# Exploring a minibinder's interface with a Streptomyces DUF3515 protein

The target was a DUF3515 domain-containing protein from Streptomyces: MKSSTHRLGRTSAAAALLLSAAVACSPTDGSQAVAVPSPPADIAGYCRALHKELPAKVLEDVARRDTSPESPYTAAWGDPAIVLRCGIDRPAEVADPSLHGAEVNGVGWVVDDRDEDGLRFYSRYREAYVELLVPASYHADAGILVDFAKPVDKSIPKTLDD

The starting minibinder had 89 residues: MDLEDFRLEFYEEEDGSITGVLSDDDGLELIIELSPDGNYVAFPRGNFPFTEEEKELMKRYIREELSELPEEYVREREVLERMLRFLER

Predicted starting complex, target first:
């Protein structure tokens, strides 16, 4: 009888382990580190407008996440992160004749698919340059730009300058 | 080049998307993919940016195709109209 009573006392101590297990179930997705652009005031205004229009999800089910530092010029989705930056300096890619373009719902882009690690998109013929980086694991193509077309078109005026 | 060098092809995909391909024998190509919900993607290929002469020839070819397209080809008509809008920029 003594050994059975001591084992029941040990089972009471297992309650503390249940409390520990609950704490260990914290979400693993933290904020995404993103280098924040420093646009001039008018471009910053367009980028703040774009930020308000950005979707909660892209590719149907890839959810928005926080960026670090927090900024109206950056956004991220998923893990690995799809990363948007608005108000970057003119990217060399927009002048690269070896890269091809795409237009999606009236918004023009340069497509850089040369890197195995993912796709890079840069907006064209708009008052602010928007960069979108899409990791290869999503197996995306220019169709992802459907999710950004209305936000960009609404927020950033067209220009003939490139 | 002239209008006789152009070829227009349409493809329908399982998801209901329609793709239109305008091309010539010299590597000029414009692709429009139209989704069933009205989203589109345009891919200019070959000698891009297109010259003004190339754009005018493509637009003229597309307008002739539109004038001959039966009314029941609504999706094909929309693809051709988007090609025109793209080329008018």
């Amino acid at each position: 009888m003594k050994s059975s009573t001591h084992r029941l006392g040990r089972t009471s101590a297992a309650a503390a382990l249940l409390l520990s297990a609950a704490v260990a179930c914290s979400p693993t997705d933290g904020s995404q580190a993103v280098a924040v652009p420093s646009p001039p005031a008018d471009i910053a205004g367009y980028c703040r407008a774009l930020h308000k229009e950005l979707p909660a999800k892209v590719l149907e089910d890839v959810a928005r996440r926080d960026t670090s530092p927090e900024s109206p010029y950056t956004a991220a989705w998923g893990d690995p992160a799809i990363v948007l930056r608005c108000g970057i300096d003119r990217p060399a890619e927009v002048a690269d004749p070896s890269l091809h373009g795409a237009e999606v719902n009236g918004v023009g882009w340069v497509v850089d698919d040369r890197d195995e690690d993912g796709l890079r998109f840069y907006s064209r013929y708009r008052e602010a340059y928007v960069e979108l980086l899409v990791p290869a694991s999503y197996h995306a193509d220019a169709g992802i730009l459907v999710d950004f077309a209305k936000p960009v078109d609404k927020s950033i005026p067209k220009t003939l300058d490139d | 080049m002239d209008l006789e060098d152009f070829r227009l092809e349409f493809y329908e995909e399982e998801d209901g998307s329609i793709t239109g391909v305008l091309s010539d024998d010299d590597g000029l190509e414009l692709i429009i993919e139209l989704s069933p919900d009205g989203n589109y993607v345009a891919f200019p290929r070959g000698n891009f940016p297109f010259t003004e002469e190339e754009k005018e020839l493509m637009k003229r070819y597309i307008r002739e195709e539109l004038s001959e397209l039966p009314e029941e080809y609504v999706r094909e008509r929309e693809v051709l109209e988007r090609m025109l809008r793209f080329l008018e920029r």

All structures and outcomes here were computed, and none was tested experimentally.

The site centred on a target strand, His100 to Val104, with neighbouring loops and a helix bearing Ala142 and Val146. The binder laid its fourth strand alongside, its Tyr40 and Ala42 forming backbone hydrogen bonds with target Asn105 and Glu103, respectively. Binder Val41 and Phe43 met small hydrophobic side chains, while binder Arg89 formed a salt bridge with target Glu103.

Each design was built on and compared with the best so far, called the parent sequence.

## 1. V74T

The V74T variant's predicted engagement with the target remained about steady. Neither valine nor the more polar threonine made lasting target contact from this spot in the binder's second helix. The mutation was not kept.

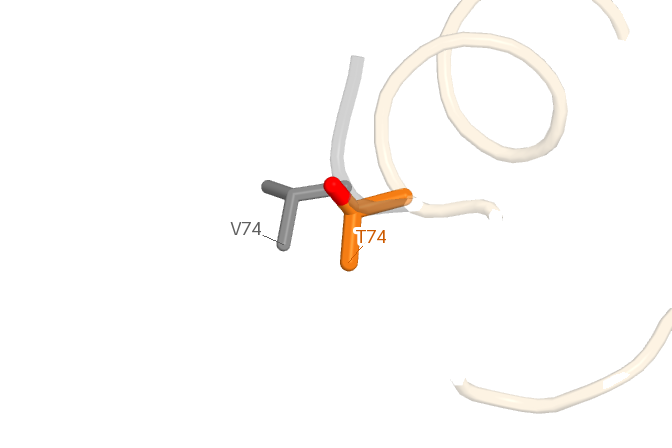
V74T, with the old side chain gray and the new one orange; target residues, blue in close-ups, are too distant to appear. Here and below, any dashes link polar atoms that lie close in one sampled model; the text goes by what most predictions agree on, which may be fewer bonds.

## 2. N39M+A42S

Against the parent sequence, N39M+A42S lost heavily on predicted binding and was dropped. In the binder's fourth strand, Asn39 had hydrogen-bonded to target Asn105 and touched target Val146, while Ala42 had paired with target Glu103. The variant could not be placed reliably. Methionine lacks asparagine's amide, a plausible cost, but either mutation could have been responsible.

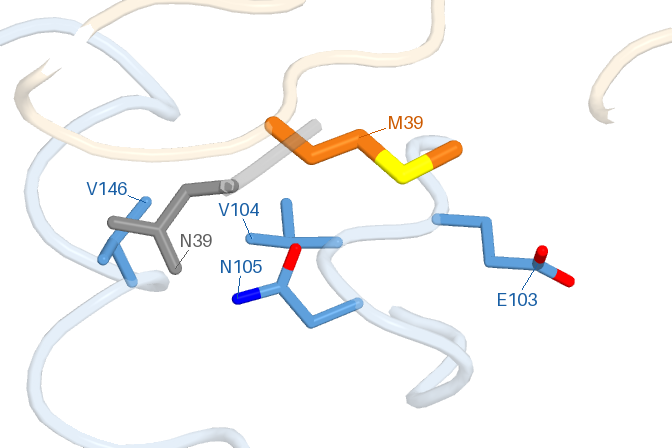
N39M near target Glu103, Val104, Asn105 and Val146, with the variant laid onto the earlier pose.

## 3. N39Q+R45Y

The N39Q+R45Y variant was predicted to bind far more weakly than the parent sequence, which stayed. Glutamine preserved the amide at binder position 39 but added a carbon, perhaps too much reach for target Asn105. Further along the strand, binder Arg45 had only grazed target His100. No dependable binding geometry emerged, and the two effects could not be separated.

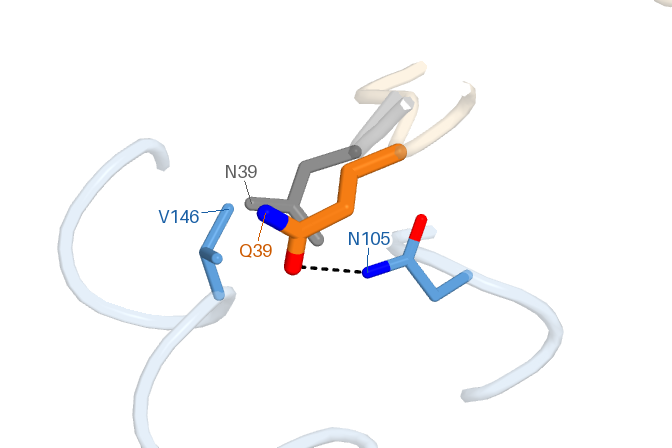
N39Q beside target Asn105 and Val146.

## 4. Y40F

In this binder, Y40F reduced modelled binding and was set aside. Binder Phe40 kept the backbone bonds to target Asn105 but, lacking tyrosine's hydroxyl, lost hydrogen bonds to target Glu103 and the Gly106 backbone. Those losses probably contributed. Elsewhere, binder Phe43 left target Ala142, and binder Phe48 met target His100.

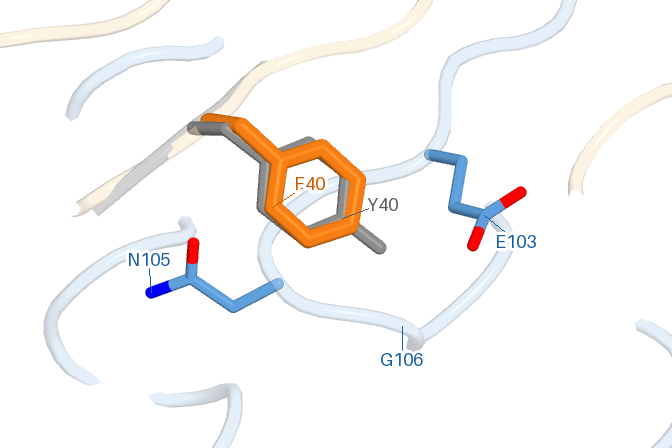
Y40F with target Glu103, Asn105 and Gly106.

## 5. N39T+R89T

Our model estimated that N39T+R89T greatly diminished binding, so the parent sequence stood. The variant's placement was uncertain. Threonine may be too short to reproduce binder Asn39's bond to target Asn105, and it has no charge to replace the salt bridge between the binder's terminal Arg89 and target Glu103.

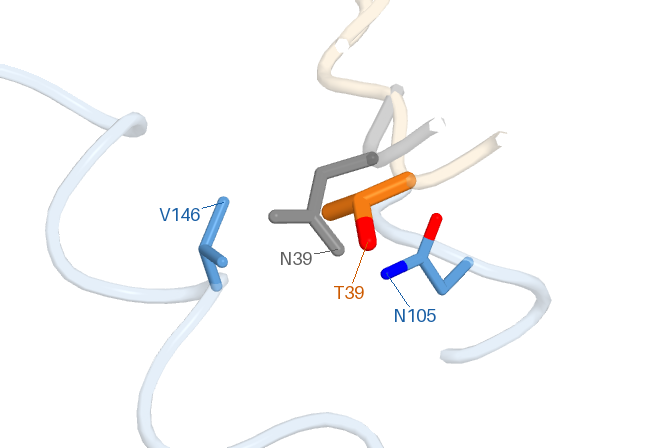
N39T beside target Asn105 and Val146.

## 6. Y40L+F86K

With Y40L+F86K, predicted engagement faded sharply, and the pair was discarded. Both binder positions had contacted target Glu103, Tyr40 by hydrogen bonding and Phe86 by leaning in from the second helix. Removing both rings may have outweighed any attraction between lysine and glutamate, though there was no trustworthy complex to inspect.

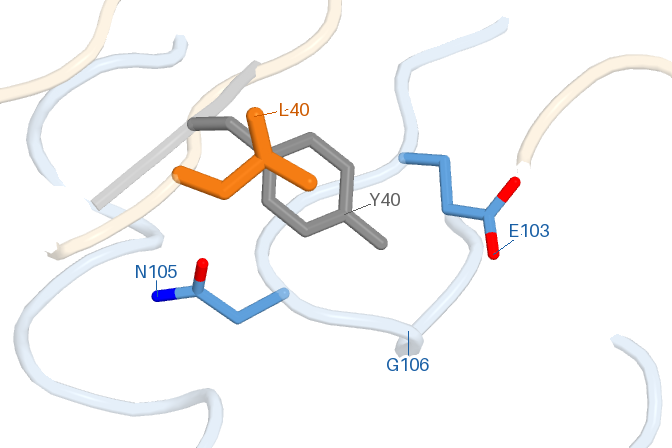
Y40L with target Glu103, Asn105 and Gly106.

## 7. P44T+E52P

P44T+E52P won on predicted binding and became the parent sequence. In the binder's fourth strand, Pro44 had simply rested against target Gly101. Thr44 hydrogen-bonded to that glycine through both backbone and side chain, and its backbone also bonded to target His100. The binder shifted, bringing its Val41 against target Ala142 and moving its Phe43 from target Ala102 and Ala142 to His100 and Val111.

Unlike proline, threonine has a backbone NH, so extended strand pairing is a plausible explanation. Position 52, in the binder's first helix, made no lasting contact before or after, but its contribution could not be excluded.

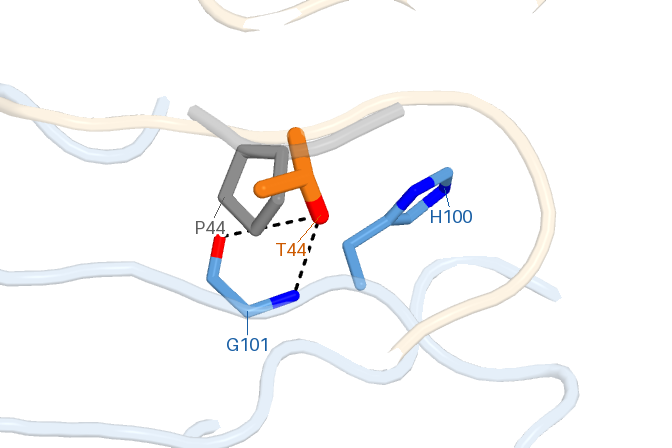
P44T with target His100 and Gly101, the old binder laid onto the new pose.

## 8. Y40F+E64K

The Y40F+E64K variant was expected to bind about as well as the parent sequence and was not adopted. Binder position 40 again lost its hydrogen bonds to target Glu103 and Gly106, and binder Val41 left target Ala142. Position 64, in the binder's first helix, stayed off the interface. Either the new background or Lys64 may have softened the hydroxyl's loss.

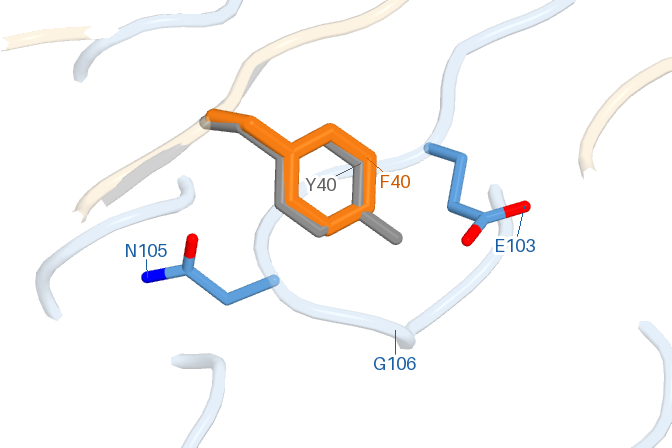
Y40F beside target Glu103, Asn105 and Gly106.

## 9. N39Y+F48L

In this binder, N39Y+F48L severely reduced computed binding and was rejected. Binder Tyr39 still touched target Val146 but lost Asn105. In a binder loop, Phe48 had shared a backbone bond with target Pro97 and lain against His100 and Gly101, whereas Leu48 merely brushed Pro97.

The binder moved, its Asn47 gaining contacts while its Val41, Ala42 and Phe43 lost some. A bulky ring at position 39 may have displaced the strand, although neither mutation was tested alone.

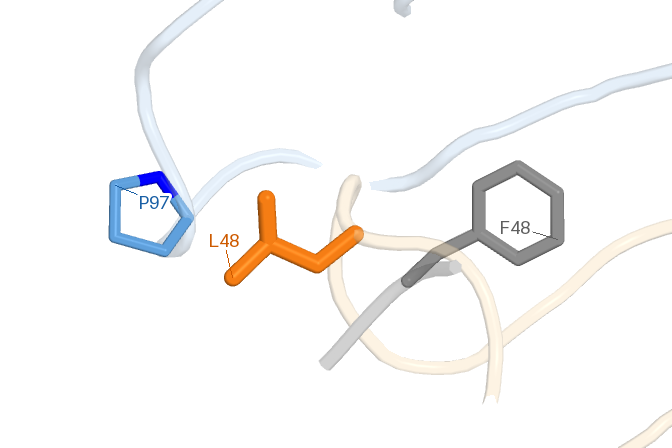
F48L near target Pro97, the old binder laid onto the new pose.

## 10. E13H

Our model estimated that E13H diminished binding, so it was not kept. It removed a negative charge from the binder's first strand, but neither residue touched the target consistently. The contacts did not explain the decline.

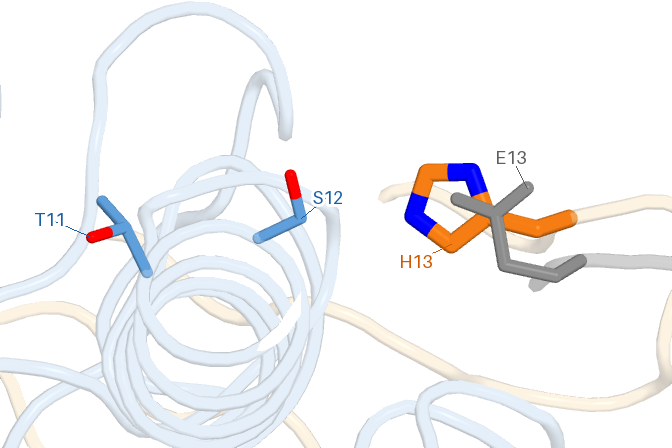
E13H near target Thr11 and Ser12.

## 11. E64V+P70L

The E64V+P70L variant's predicted engagement faded, leaving the parent sequence in place. Binder positions 64, in the first helix, and 70, in a loop, lacked persistent target contacts in either version. The binder shifted, for reasons the contacts did not reveal.

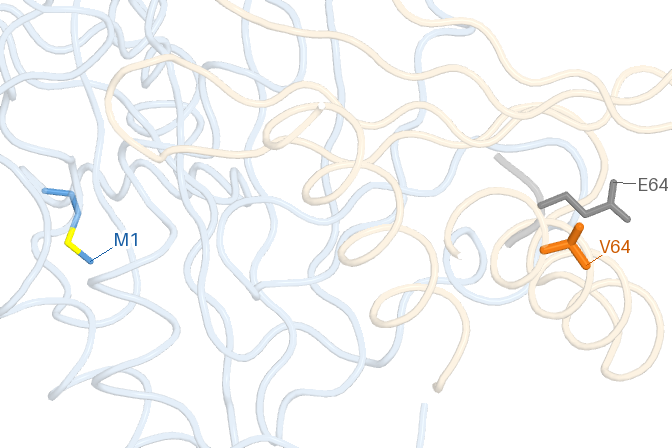
E64V near target Met1.

## 12. E13D+E68R

Against the parent sequence, E13D+E68R roughly tied on predicted binding and was not carried forward. It shortened an acidic side chain in the binder's first strand and reversed a charge in its first helix, both outside the stable interface.

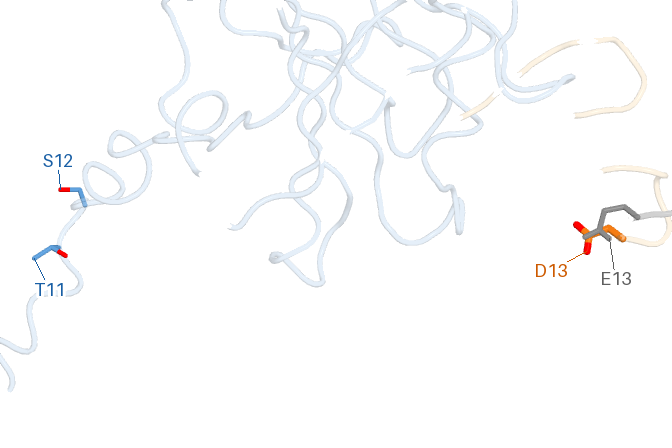
E13D near target Thr11 and Ser12.

## 13. E68V

The E68V variant and the parent sequence were predicted to bind about equally, so glutamate stayed. Like glutamate and arginine before it, hydrophobic valine found no regular target partner from binder position 68.

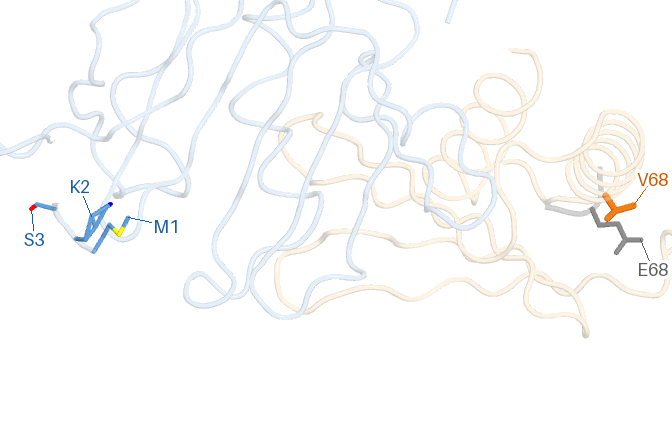
E68V near target Met1, Lys2 and Ser3.

## 14. F48R

In this binder, F48R greatly boosted predicted binding and joined the parent sequence. Binder Arg48 only skimmed target His100, giving up phenylalanine's contacts with Pro97 and Gly101. As the binder resettled, its Val41 reached target Gly143, and its Phe43 returned from target His100 and Val111 to Ala102 and Ala142. Binder Ala42 lost some contact with target Glu103 but kept their backbone bond.

The benefit therefore seemed indirect. Replacing a hydrophobic ring with a flexible, water-loving side chain may have freed the loop and let the strand seat better.

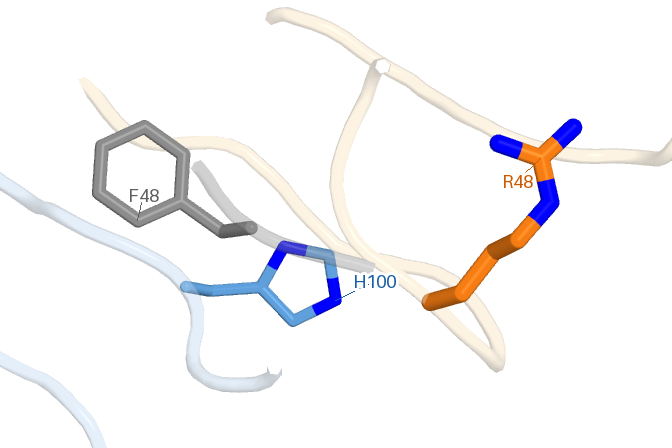
F48R near target His100, the old binder laid onto the new pose.

## 15. Y40E

Our model estimated that Y40E sharply diminished binding, and tyrosine was retained. Binder Tyr40 had linked target Glu103, Asn105 and Gly106, while Glu40 only hydrogen-bonded to Asn105. The pairing slipped by one residue: binder Val41 now bonded to target Asn105 and binder Phe43 to target Glu103, while binder Asn39 lost its contacts. Losing the ring and placing a negative charge near Glu103 may both have contributed.

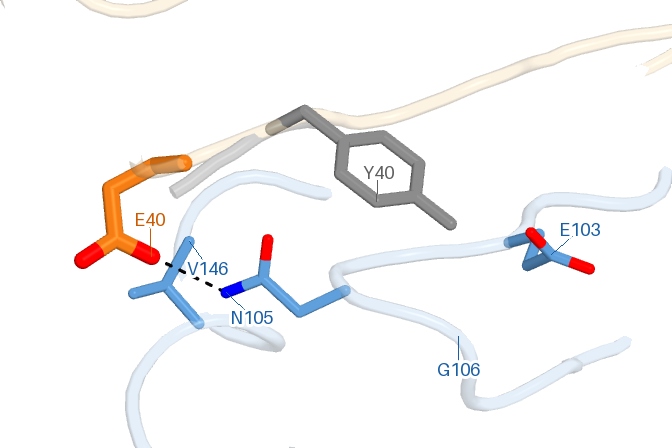
Y40E with target Glu103, Asn105, Gly106 and Val146.

## The resulting design

The best design overall carried P44T+E52P+F48R and was predicted to bind far better than the start, with a confidently modelled interface.

Its sequence was: MDLEDFRLEFYEEEDGSITGVLSDDDGLELIIELSPDGNYVAFTRGNRPFTPEEKELMKRYIREELSELPEEYVREREVLERMLRFLER

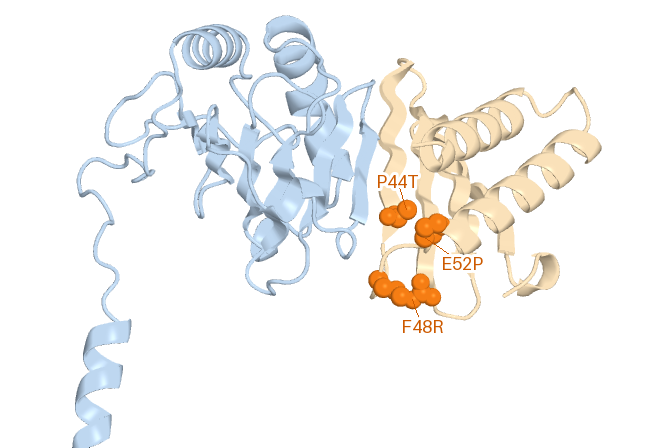
The final complex, with the target pale blue, the binder pale orange and side chains differing from the start as orange spheres.

## What this target wants from a binder

The predictions favored a binder strand, positions 39 to 44, paired along target His100 to Asn105. At one end they favored Asn39's compact amide and Tyr40's hydroxyl-bearing ring, although phenylalanine was tolerated in one combination. In the middle, hydrophobic Val41 and Phe43 covered the target's Ala102, Val104 and Ala142, while binder Ala42 supplied backbone pairing. At the other end, binder Thr44, introduced together with Pro52, offered hydrogen bonds that Pro44 had not.

Around that strand, binder Phe86 provided an aromatic surface against target Gly101 to Glu103, binder Arg89 a positive partner for Glu103, and binder Pro49 contact with target Ser98 and Leu99. Binder position 48 favored arginine over phenylalanine despite reduced direct contact.

The predictions argued against glutamate at binder position 40 and against removing the Tyr40 and Phe86 rings together. Every design replacing Asn39 also fared far worse, though each carried a second mutation. Changes confined to positions outside the interface brought no predicted gain and sometimes a loss.